Q: The target is a HicA family toxin of a type II toxin-antitoxin system from Betaproteobacteria.

Target sequence: MSKKDKLLLRLIGPPAPKDFPWSDLLTVMGHCGFVHRCSGGSHFTFEHHSGFRFTVSRTHPGGILKAYQVRDVLEALTMVGALNGEERNG

Starting nanobody, numbered sequentially: QVQLQESGGGLVQAGGSLRLSCAASGIFSSSNLVAWYRQTPGKQRERIAIILRNGKTLYVDSVKGRFTISRDDAKNTMYLQMNSLIPEDTAVYYCNLILIEGGQIRYFWGRGTQVTVSS

This is the structural model for those sequences.
């Protein structure tokens, strides 16, 4: 199992992640087919190669995801089929 | 509510095989994630195998090539085929169902079944 697969599975749980670093989120999202842009130092827009996009704001300099952000990310991964194991253009 | 029940555990000689089953009551569809965990005394419960929503399987290195996770959605059952067992595989094995719906994630666990591999 790859390091990036391990990060994705840690994000999914169980257990639900409590101290998931922002940098690890960027790694997981890249693995799952997203590119990101940051505006204002804290507003990240993630765009999947399918055209789907969503925004997550880093609310603290410490860079730990809050529980609602984990849920929003998992919903986005579900919407683009990343949790379905699609490995197109890989 | 989803209830999970494992079966098929027991005592087996090293080199032997076992097939674990996990029957689910209620929601068990291809859109959910299913996994097997194991736990030895004094250690944290470890995910060893998972089926993603499209059927892709992932394994930890210690079981890859020896264990096979599968599911039969018509029977609401998931399986773990364990071949070439070694004493280090001795653990309580748990099935796990992960539901991700509408921004909510829910985890369901079986009660566990003991697998003991004798040398």
């Amino acid at each position: 199992m790859s390091k990036k697969d391990k990060l994705l599975l840690r994000l999914i749980g169980p257990p639900a992640p409590k101290d998931f670093p922002w940098s690890d989120l960027l790694t997981v999202m890249g693995h799952c087919g997203f590119v990101h842009r940051c505006s204002g130092g804290s507003h990240f827009t993630f765009e999947h190669h399918s055209g789907f996009r969503f925004t997550v704001s880093r609310t603290h300099p410490g860079g730990i995801l809050k529980a609602y952000q984990v849920r929003d990310v998992l919903e986005a991964l579900t919407m683009v089929g990343a949790l379905n194991g699609e490995e197109r253009n890989g | 509510q989803v209830q999970l029940q494992e079966s098929g555990g027991g005592l087996v000689q090293a080199g032997g095989s076992l097939r674990l089953s996990c029957a689910a009551s209620g929601i068990f569809s291809s859109s959910n994630l299913v996994a097997w965990y194991r736990q030895t005394p004094g250690k944290q419960r470890e995910r060893i195998a998972i089926i993603l929503r499209n059927g892709k399987t992932l394994y930890v290195d210690s079981v890859k090539g020896r264990f096979t996770i599968s599911r039969d959605d018509a029977k609401n059952t998931m399986y773990l085929q364990m071949n070439s067992l070694i004493p280090e595989d001795t653990a309580v094995y748990y099935c796990n169902l992960i539901l991700i719906e509408g921004g909510q994630i829910r985890y369901f666990w079986g009660r566990g079944t003991q697998v003991t591999v004798s040398s």

A: All structures and binding changes here are computed predictions, unconfirmed by measurement.

Q: The first variant is L58I, Y59V, N96Y and Y107F. Binder L58 rests on target D5 and L9, Y59 grazes M1, and N96 meets P14. Binder Y107 hydrogen-bonds to the target's I12 backbone and lies against G13, P14 and A16. Do these replacements favour binding?

A: They are predicted to disfavour it strongly, and no reliable pose emerges. Phenylalanine lacks the hydroxyl for that hydrogen bond, which may contribute, but no replacement is isolated.

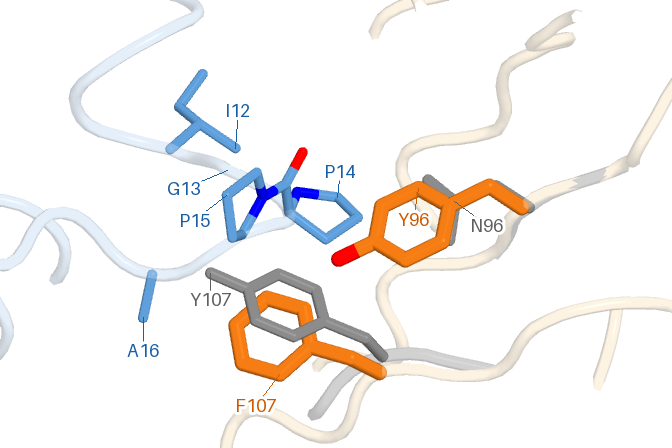
Y107F and N96Y laid onto the parent's pose near target I12 to A16, with old side chains gray, new ones orange and target residues blue. The close-ups each come from a single predicted structure, whose polar contacts are dashed; the text counts only contacts that most of the models share.

Q: Next come L52M, N54T, G102Y and Y107L. Binder L52 grazes target L9, L83 and G85, N54 bonds to the N84 backbone, G102 brushes E75, and Y107 lines the P14 loop. Would this outperform the parent sequence?

A: No, it is predicted to do far worse, with no dependable pose. Leucine offers neither tyrosine's ring nor its hydroxyl, one possible cause.

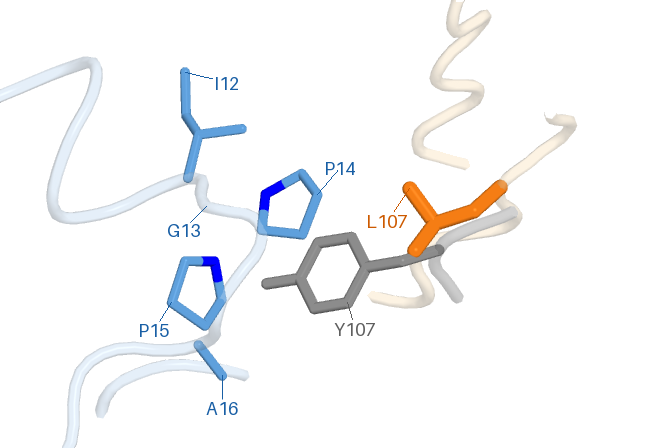
Y107L beside target I12 to A16.

Q: Which way does affinity move with S31R, R53N, L99R and E101G? Only binder R53 has steady contacts, lying against target L83 and N84 with a backbone bond to L83.

A: Upward, in the prediction, so all four enter the parent sequence. Binder R31 now meets target T78, and N53 bonds to the T78 backbone. In CDR3, I105 leaves target I12, but I100 gains L74 and E75, and G103 bonds to R71. Removing glutamate near target E75 may ease repulsion, and glycine may help the loop settle against that helix. Binder R99 makes no steady contact.

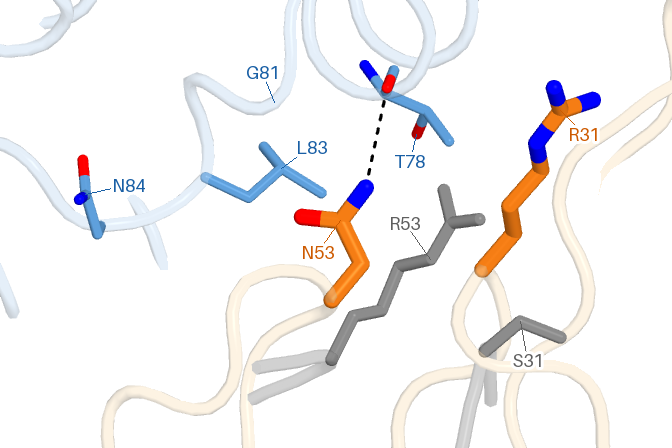
R53N and S31R near target T78, G81, L83 and N84.

Q: Do Y59V, I98A, G102K and Y107W favour binding? Binder Y59 grazes target M1, I98 covers I12 and P14, G102's backbone bonds to E75, and Y107 bonds to the I12 and A16 backbones.

A: They strongly disfavour predicted binding. Binder A98 loses contact, and W107 stays against the loop without either hydrogen bond, while K102 keeps its backbone bond. A looser grip around target I12 and P14 is the likely cost.

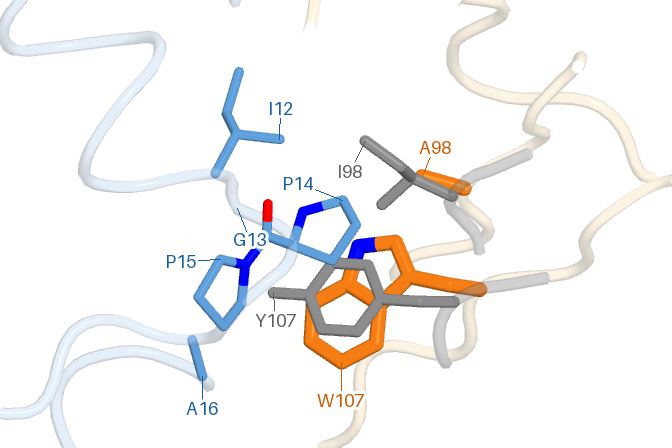
Y107W and I98A beside target I12 to A16.

Q: Binder L58 sits on target D5 and L9, and I98 on I12 and P14. True or false: L58A with I98F would beat the parent sequence.

A: False, it is predicted to fall far behind and has no trustworthy pose. Alanine may leave target L9 exposed, while phenylalanine may be too bulky beside P14.

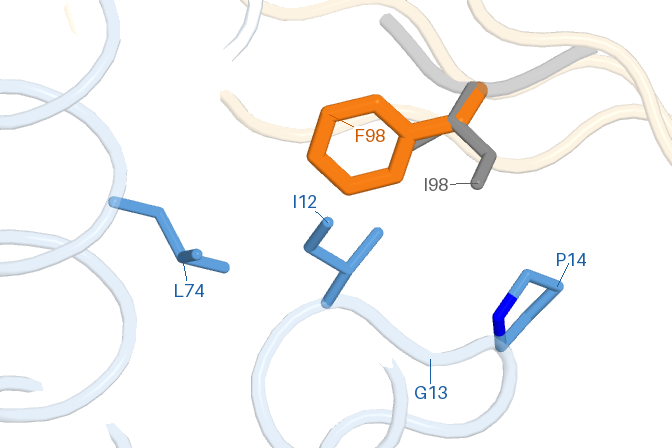
I98F near target I12, G13, P14 and L74.

Q: Where does affinity go with L33Y, Y59W, I98M and G101H? Binder L33 touches target I12 and L83, I98 touches I12 and P14, and Y59 and G101 skim M1 and E75 respectively.

A: Downward, as modelled. Binder Y33 and M98 keep only target I12, and D61 loses its bond to M1. The original branched side chains probably fit this nonpolar patch more closely.

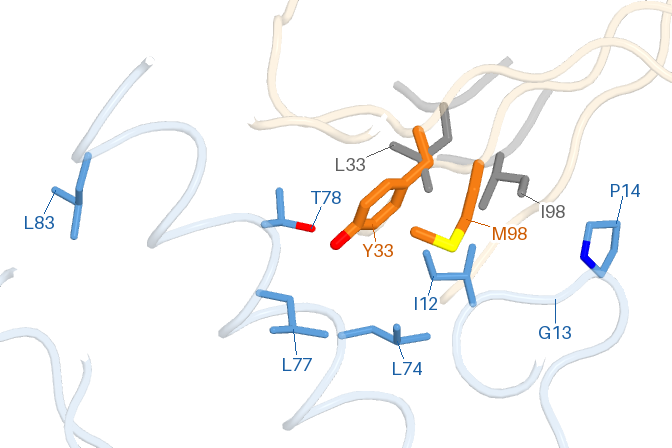
L33Y and I98M near target I12, P14, L74 and L83.

Q: Consider R31K, L33T, I50M and G102K. Binder R31 meets target T78, L33 spans I12 and L83, I50 rests on L9, and G102 bonds to E75. Is binding favoured?

A: It is heavily disfavoured in the prediction. Binder K31 and T33 lose their contacts, whereas M50 and K102 keep theirs. Threonine is plausibly too short and polar to bridge two hydrophobic residues.

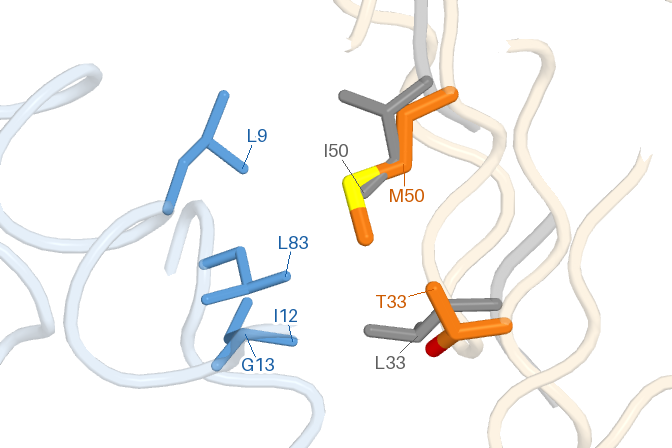
I50M and L33T near target L9, I12, G13 and L83.

Q: Would N54G, K56Y, G101V and I105V outperform the parent sequence? Binder N54 and K56 contact target N84, G101 brushes E75, and I105 leans on R71 and L74.

A: No, the prediction is roughly a tie, so the parent sequence stays. All four positions keep faint contacts at most, and binder R31, N53 and I100 lose contacts too. The interface does not explain why this costs so little.

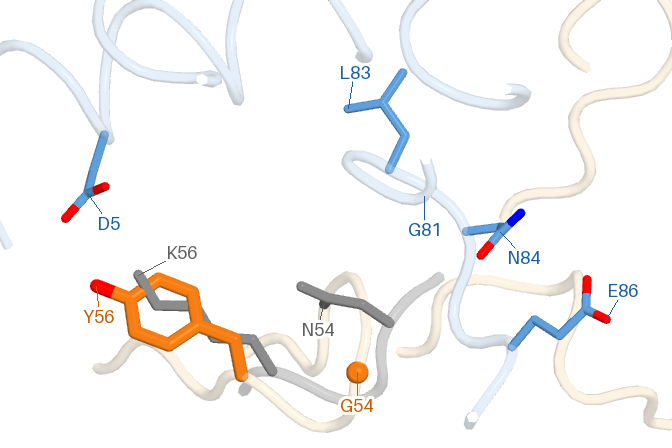
K56Y and N54G near target D5, L83, N84 and E86.

Q: Binder L33 lies against target I12 and L83, and I50 against L9. Which way do L33F and I50L move affinity?

A: Predicted affinity falls. Binder F33 keeps target I12 but trades L83 for T78, L50 retains L9, and I100 gains T78. Both replacements are hydrophobic, which suggests that shape matters as well.

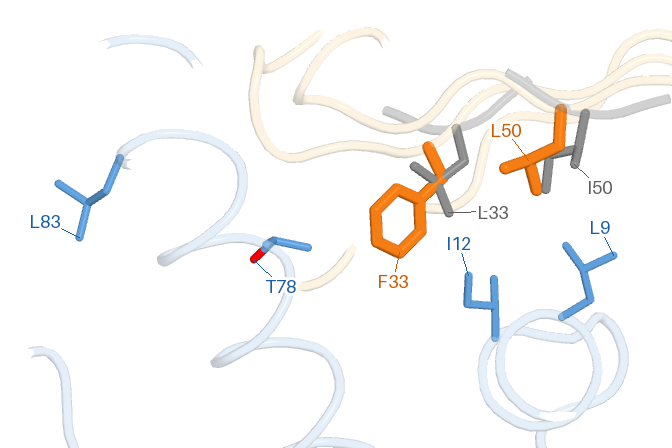
L33F and I50L near target L9, I12, T78 and L83.

Q: What about L33T, I50K, N54R and G101D? Binder L33 and I50 cover that same patch, N54 meets target N84, and G101 skims E75. Favourable or unfavourable?

A: Very unfavourable for predicted binding, with no reliable pose. Lysine could bury a charge against target L9, and aspartate could repel E75.

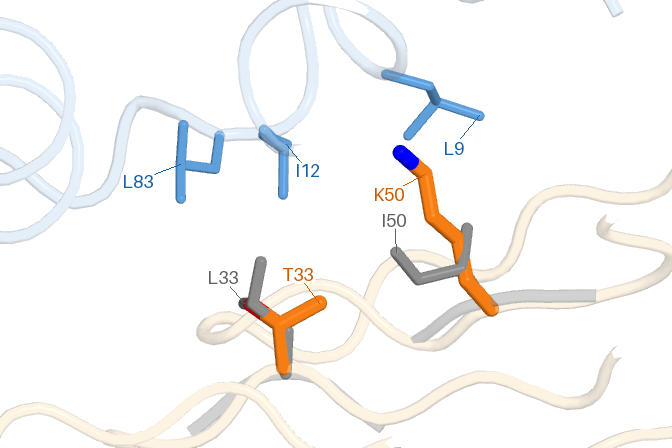
I50K and L33T laid onto the parent's pose near target L9, I12 and L83.

Q: Binder Y59 grazes target M1, N96 meets P14, G102 bonds to E75, and I105 touches R71 and L74. True or false: Y59W, N96F, G102H and I105E would beat the parent sequence.

A: False, the variant is expected to bind far worse. Binder F96 keeps target P14, but H102 and E105 lose the helix, and R31 and N53 lose their T78 contacts. Glutamate probably suits the nonpolar L74 and acidic E75 poorly.

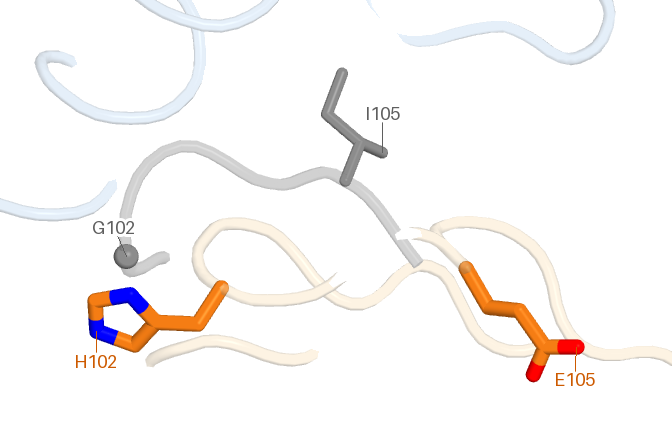
I105E and G102H, with the old binder laid onto the new pose and no target residue near enough to draw.

Q: How does affinity respond to L52G, K56P, Y59E and I100L? Binder L52 contacts target L83 and N84, K56 bonds to N84, Y59 grazes M1, and I100 covers L74 and E75.

A: It drops sharply in the prediction. Binder L100 keeps its partners and P56 gains a backbone bond with target G85, but G52 loses contact, I50 shifts from L9 to I12, and I98 leaves P14. Removing the leucine side chain and adding a proline may reshape CDR2.

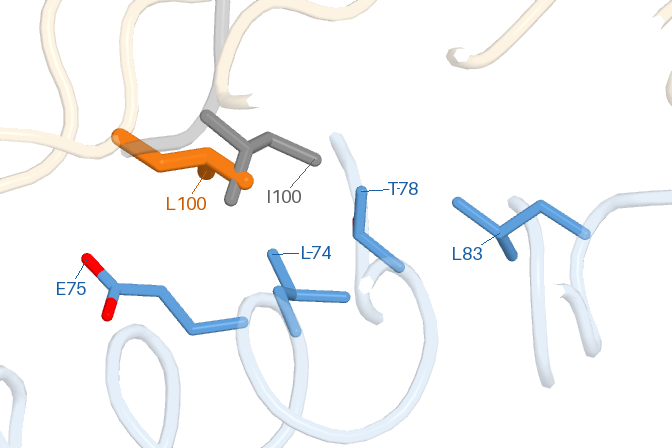
I100L near target L74, E75, T78 and L83.

Q: Do K56Y, T57I, G102R and I105V favour binding? Binder K56 bonds to target N84, T57 has no steady partner, G102 bonds to E75, and I105 touches R71 and L74.

A: They favour predicted binding and join the parent sequence. Binder Y56 rests on target N84 without the bond, I57 makes no steady contact, and R102 and V105 preserve the old contacts, so the gain is not visibly explained. K56Y and I105V also appear in the earlier tie, suggesting that the accompanying replacements matter. Arginine near target E75 might help electrostatically.

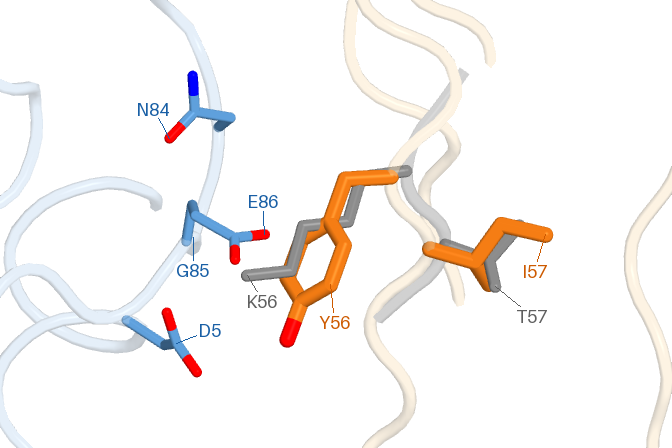
K56Y and T57I near target D5, N84, G85 and E86.

Q: Would R31H, Y56L, I100S and V105E outperform this parent sequence? Binder R31 touches target T78, Y56 touches N84, I100 covers L74 and E75, and V105 meets R71 and L74.

A: No, it is predicted to underperform badly. Binder L56 and E105 lose contact, H31 only grazes target T78, and S100 moves to T78. Binder R102 gains a salt bridge with E75, but the backbone bonds from 102 and 103 vanish. A charge pair apparently cannot make up for the loop's close fit.

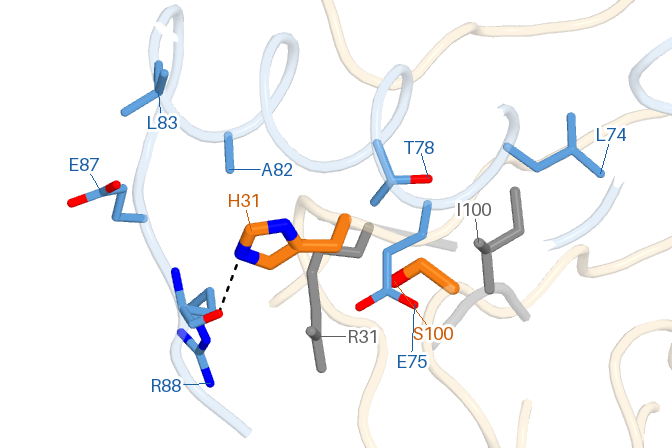
I100S and R31H near target L74, E75, T78 and L83.

Q: Which direction does affinity take with L33P, Y56M, N96R and Y107F? Binder L33 spans target I12 and L83, Y56 meets N84, N96 meets P14, and Y107 bonds to the I12 backbone.

A: Steeply downward, as computed, with no dependable pose. The tyrosine hydroxyl is missing again, and proline may distort the backbone at 33, though the effects cannot be separated.

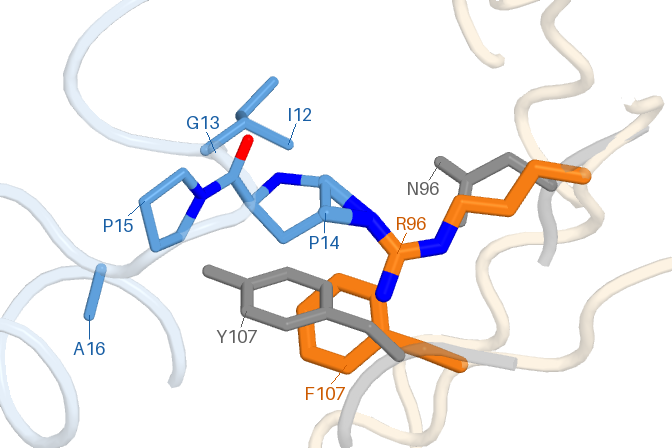
Y107F and N96R beside target I12 to A16.

Q: Take L58I, Y59E, I98L and G101V. Binder L58 rests on target D5 and L9, I98 on I12 and P14, and Y59 and G101 skim M1 and E75. Do they help binding?

A: They hurt it in the prediction. Binder I58 adds target M1 and Y56 bonds to D5, but L98 merely brushes I12, Y37 loses its P14 bond, and L33 and N53 leave L83. Even an isomer of isoleucine may fit less well at 98.

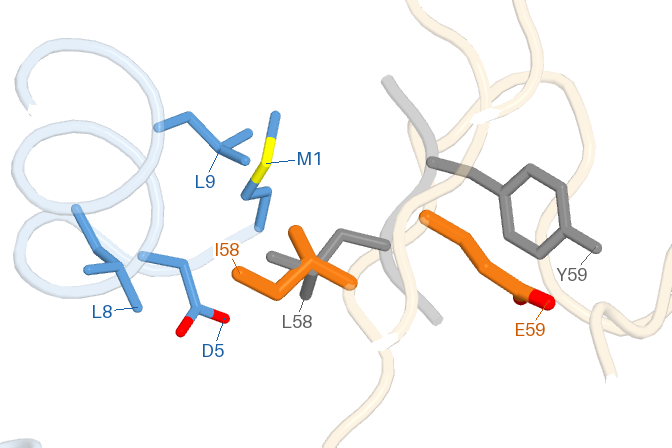
L58I and Y59E near target M1, D5, L8 and L9.

Q: Binder N54 and Y56 touch target N84, G101 skims E75, and G103's backbone bonds to R71 and E75. True or false: N54A, Y56S, G101A and G103R would beat the parent sequence.

A: False, they are predicted to be about level, and the parent sequence stays. Binder S56 bonds to target N84 and G85, and R103 keeps both backbone bonds, while I100 and R102 lose E75 contacts. Gains and losses may cancel.

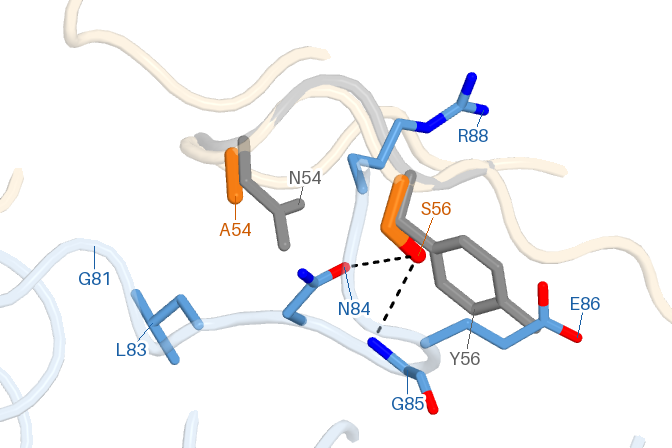
Y56S and N54A near target L83, N84, G85 and R88.

Q: Where does affinity move with S29L and N54P? Binder S29 has no steady contact, and N54 lies against target N84.

A: Predicted affinity rises, and both replacements are kept. Binder L29 has no steady partner and P54 only grazes target N84, but their neighbours shift. Binder N32 and L33 gain N84 and L52 gains L9, while N53 leaves L83, Y56 leaves N84 and Y37 loses its P14 bond. Proline may stiffen the CDR2 turn in a useful shape, although its effect is not isolated.

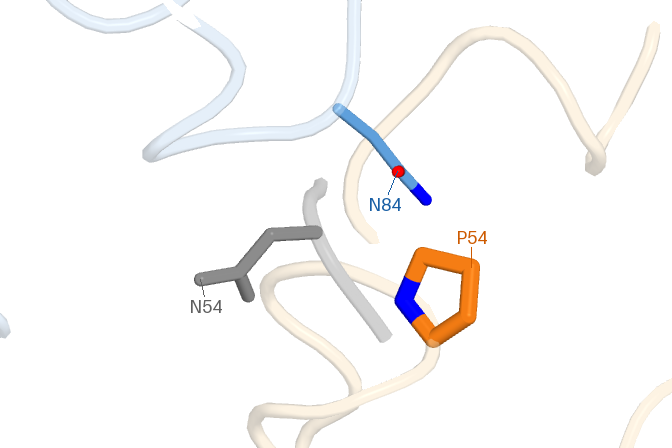
N54P beside target N84, with the old binder laid onto the new pose.

Q: Do R31W, L52E, N53F and N96S favour binding? Binder R31 skims target N84 to E86, L52 touches L9 and L83 and bonds to N84, N53 bonds to the G81 and A82 backbones, and N96 meets P14.

A: They strongly disfavour predicted binding, and the pose changes. Binder E52 now touches target M1 and pairs with K6, F53 grazes M1, and W31 and S96 have no steady contact. A charge is probably unwelcome between target L9 and L83.

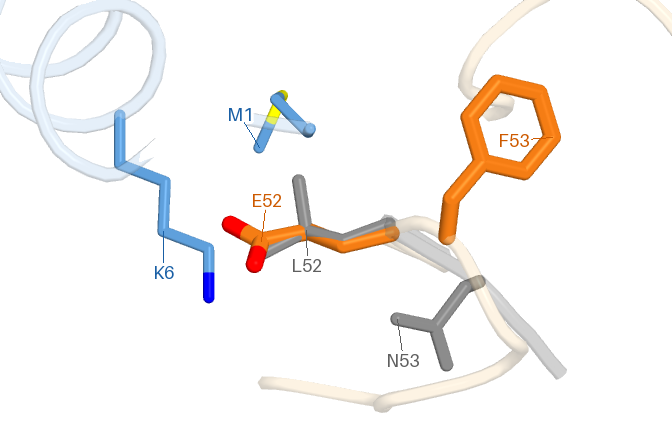
L52E and N53F near target M1 and K6, with the old binder laid onto the new pose.

Q: Which design is best overall?

A: The one carrying S29L, S31R, R53N, N54P, K56Y, T57I, L99R, E101G, G102R and I105V. It is predicted to bind far better than the start, with a confidently modelled interface.

Final sequence: QVQLQESGGGLVQAGGSLRLSCAASGIFLSRNLVAWYRQTPGKQRERIAIILNPGYILYVDSVKGRFTISRDDAKNTMYLQMNSLIPEDTAVYYCNLIRIGRGQVRYFWGRGTQVTVSS

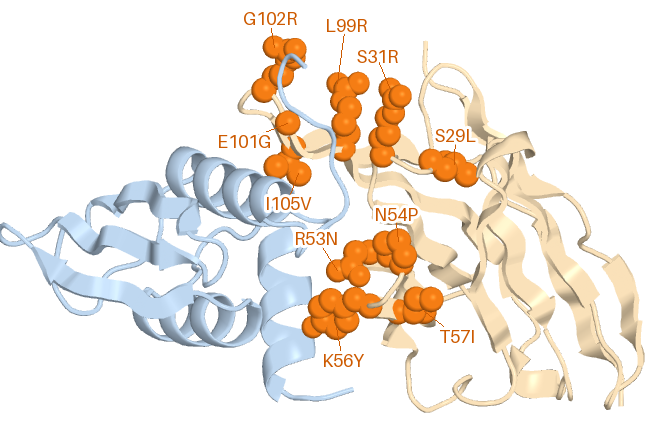
The final complex, with the target pale blue, the binder pale orange and side chains that differ from the start as orange spheres.

Q: What does this target want from a binder?

A: The predictions favour closely fitting aliphatic side chains, binder L33, I50, L52, L58 and I98, over the patch formed by target L9, I12, P14 and L83. Binder Y37, N96, Y107 and W109 surround target P14, with Y107 also bonding to the I12 backbone.

Along the target helix from R71 to T78, they favour nonpolar residues at binder 100 and 105 and backbone hydrogen bonds from 102 and 103. Near the target's G81 to N84 loop, the best design uses N53 for hydrogen bonds and proline at 54, while binder 54, 56 and 101 accept some variety.

They argue against replacing binder Y107, reshaping L33 or I98, and putting charges at 50, 52 or 105. Because replacements always come in groups, each of these preferences remains an inference.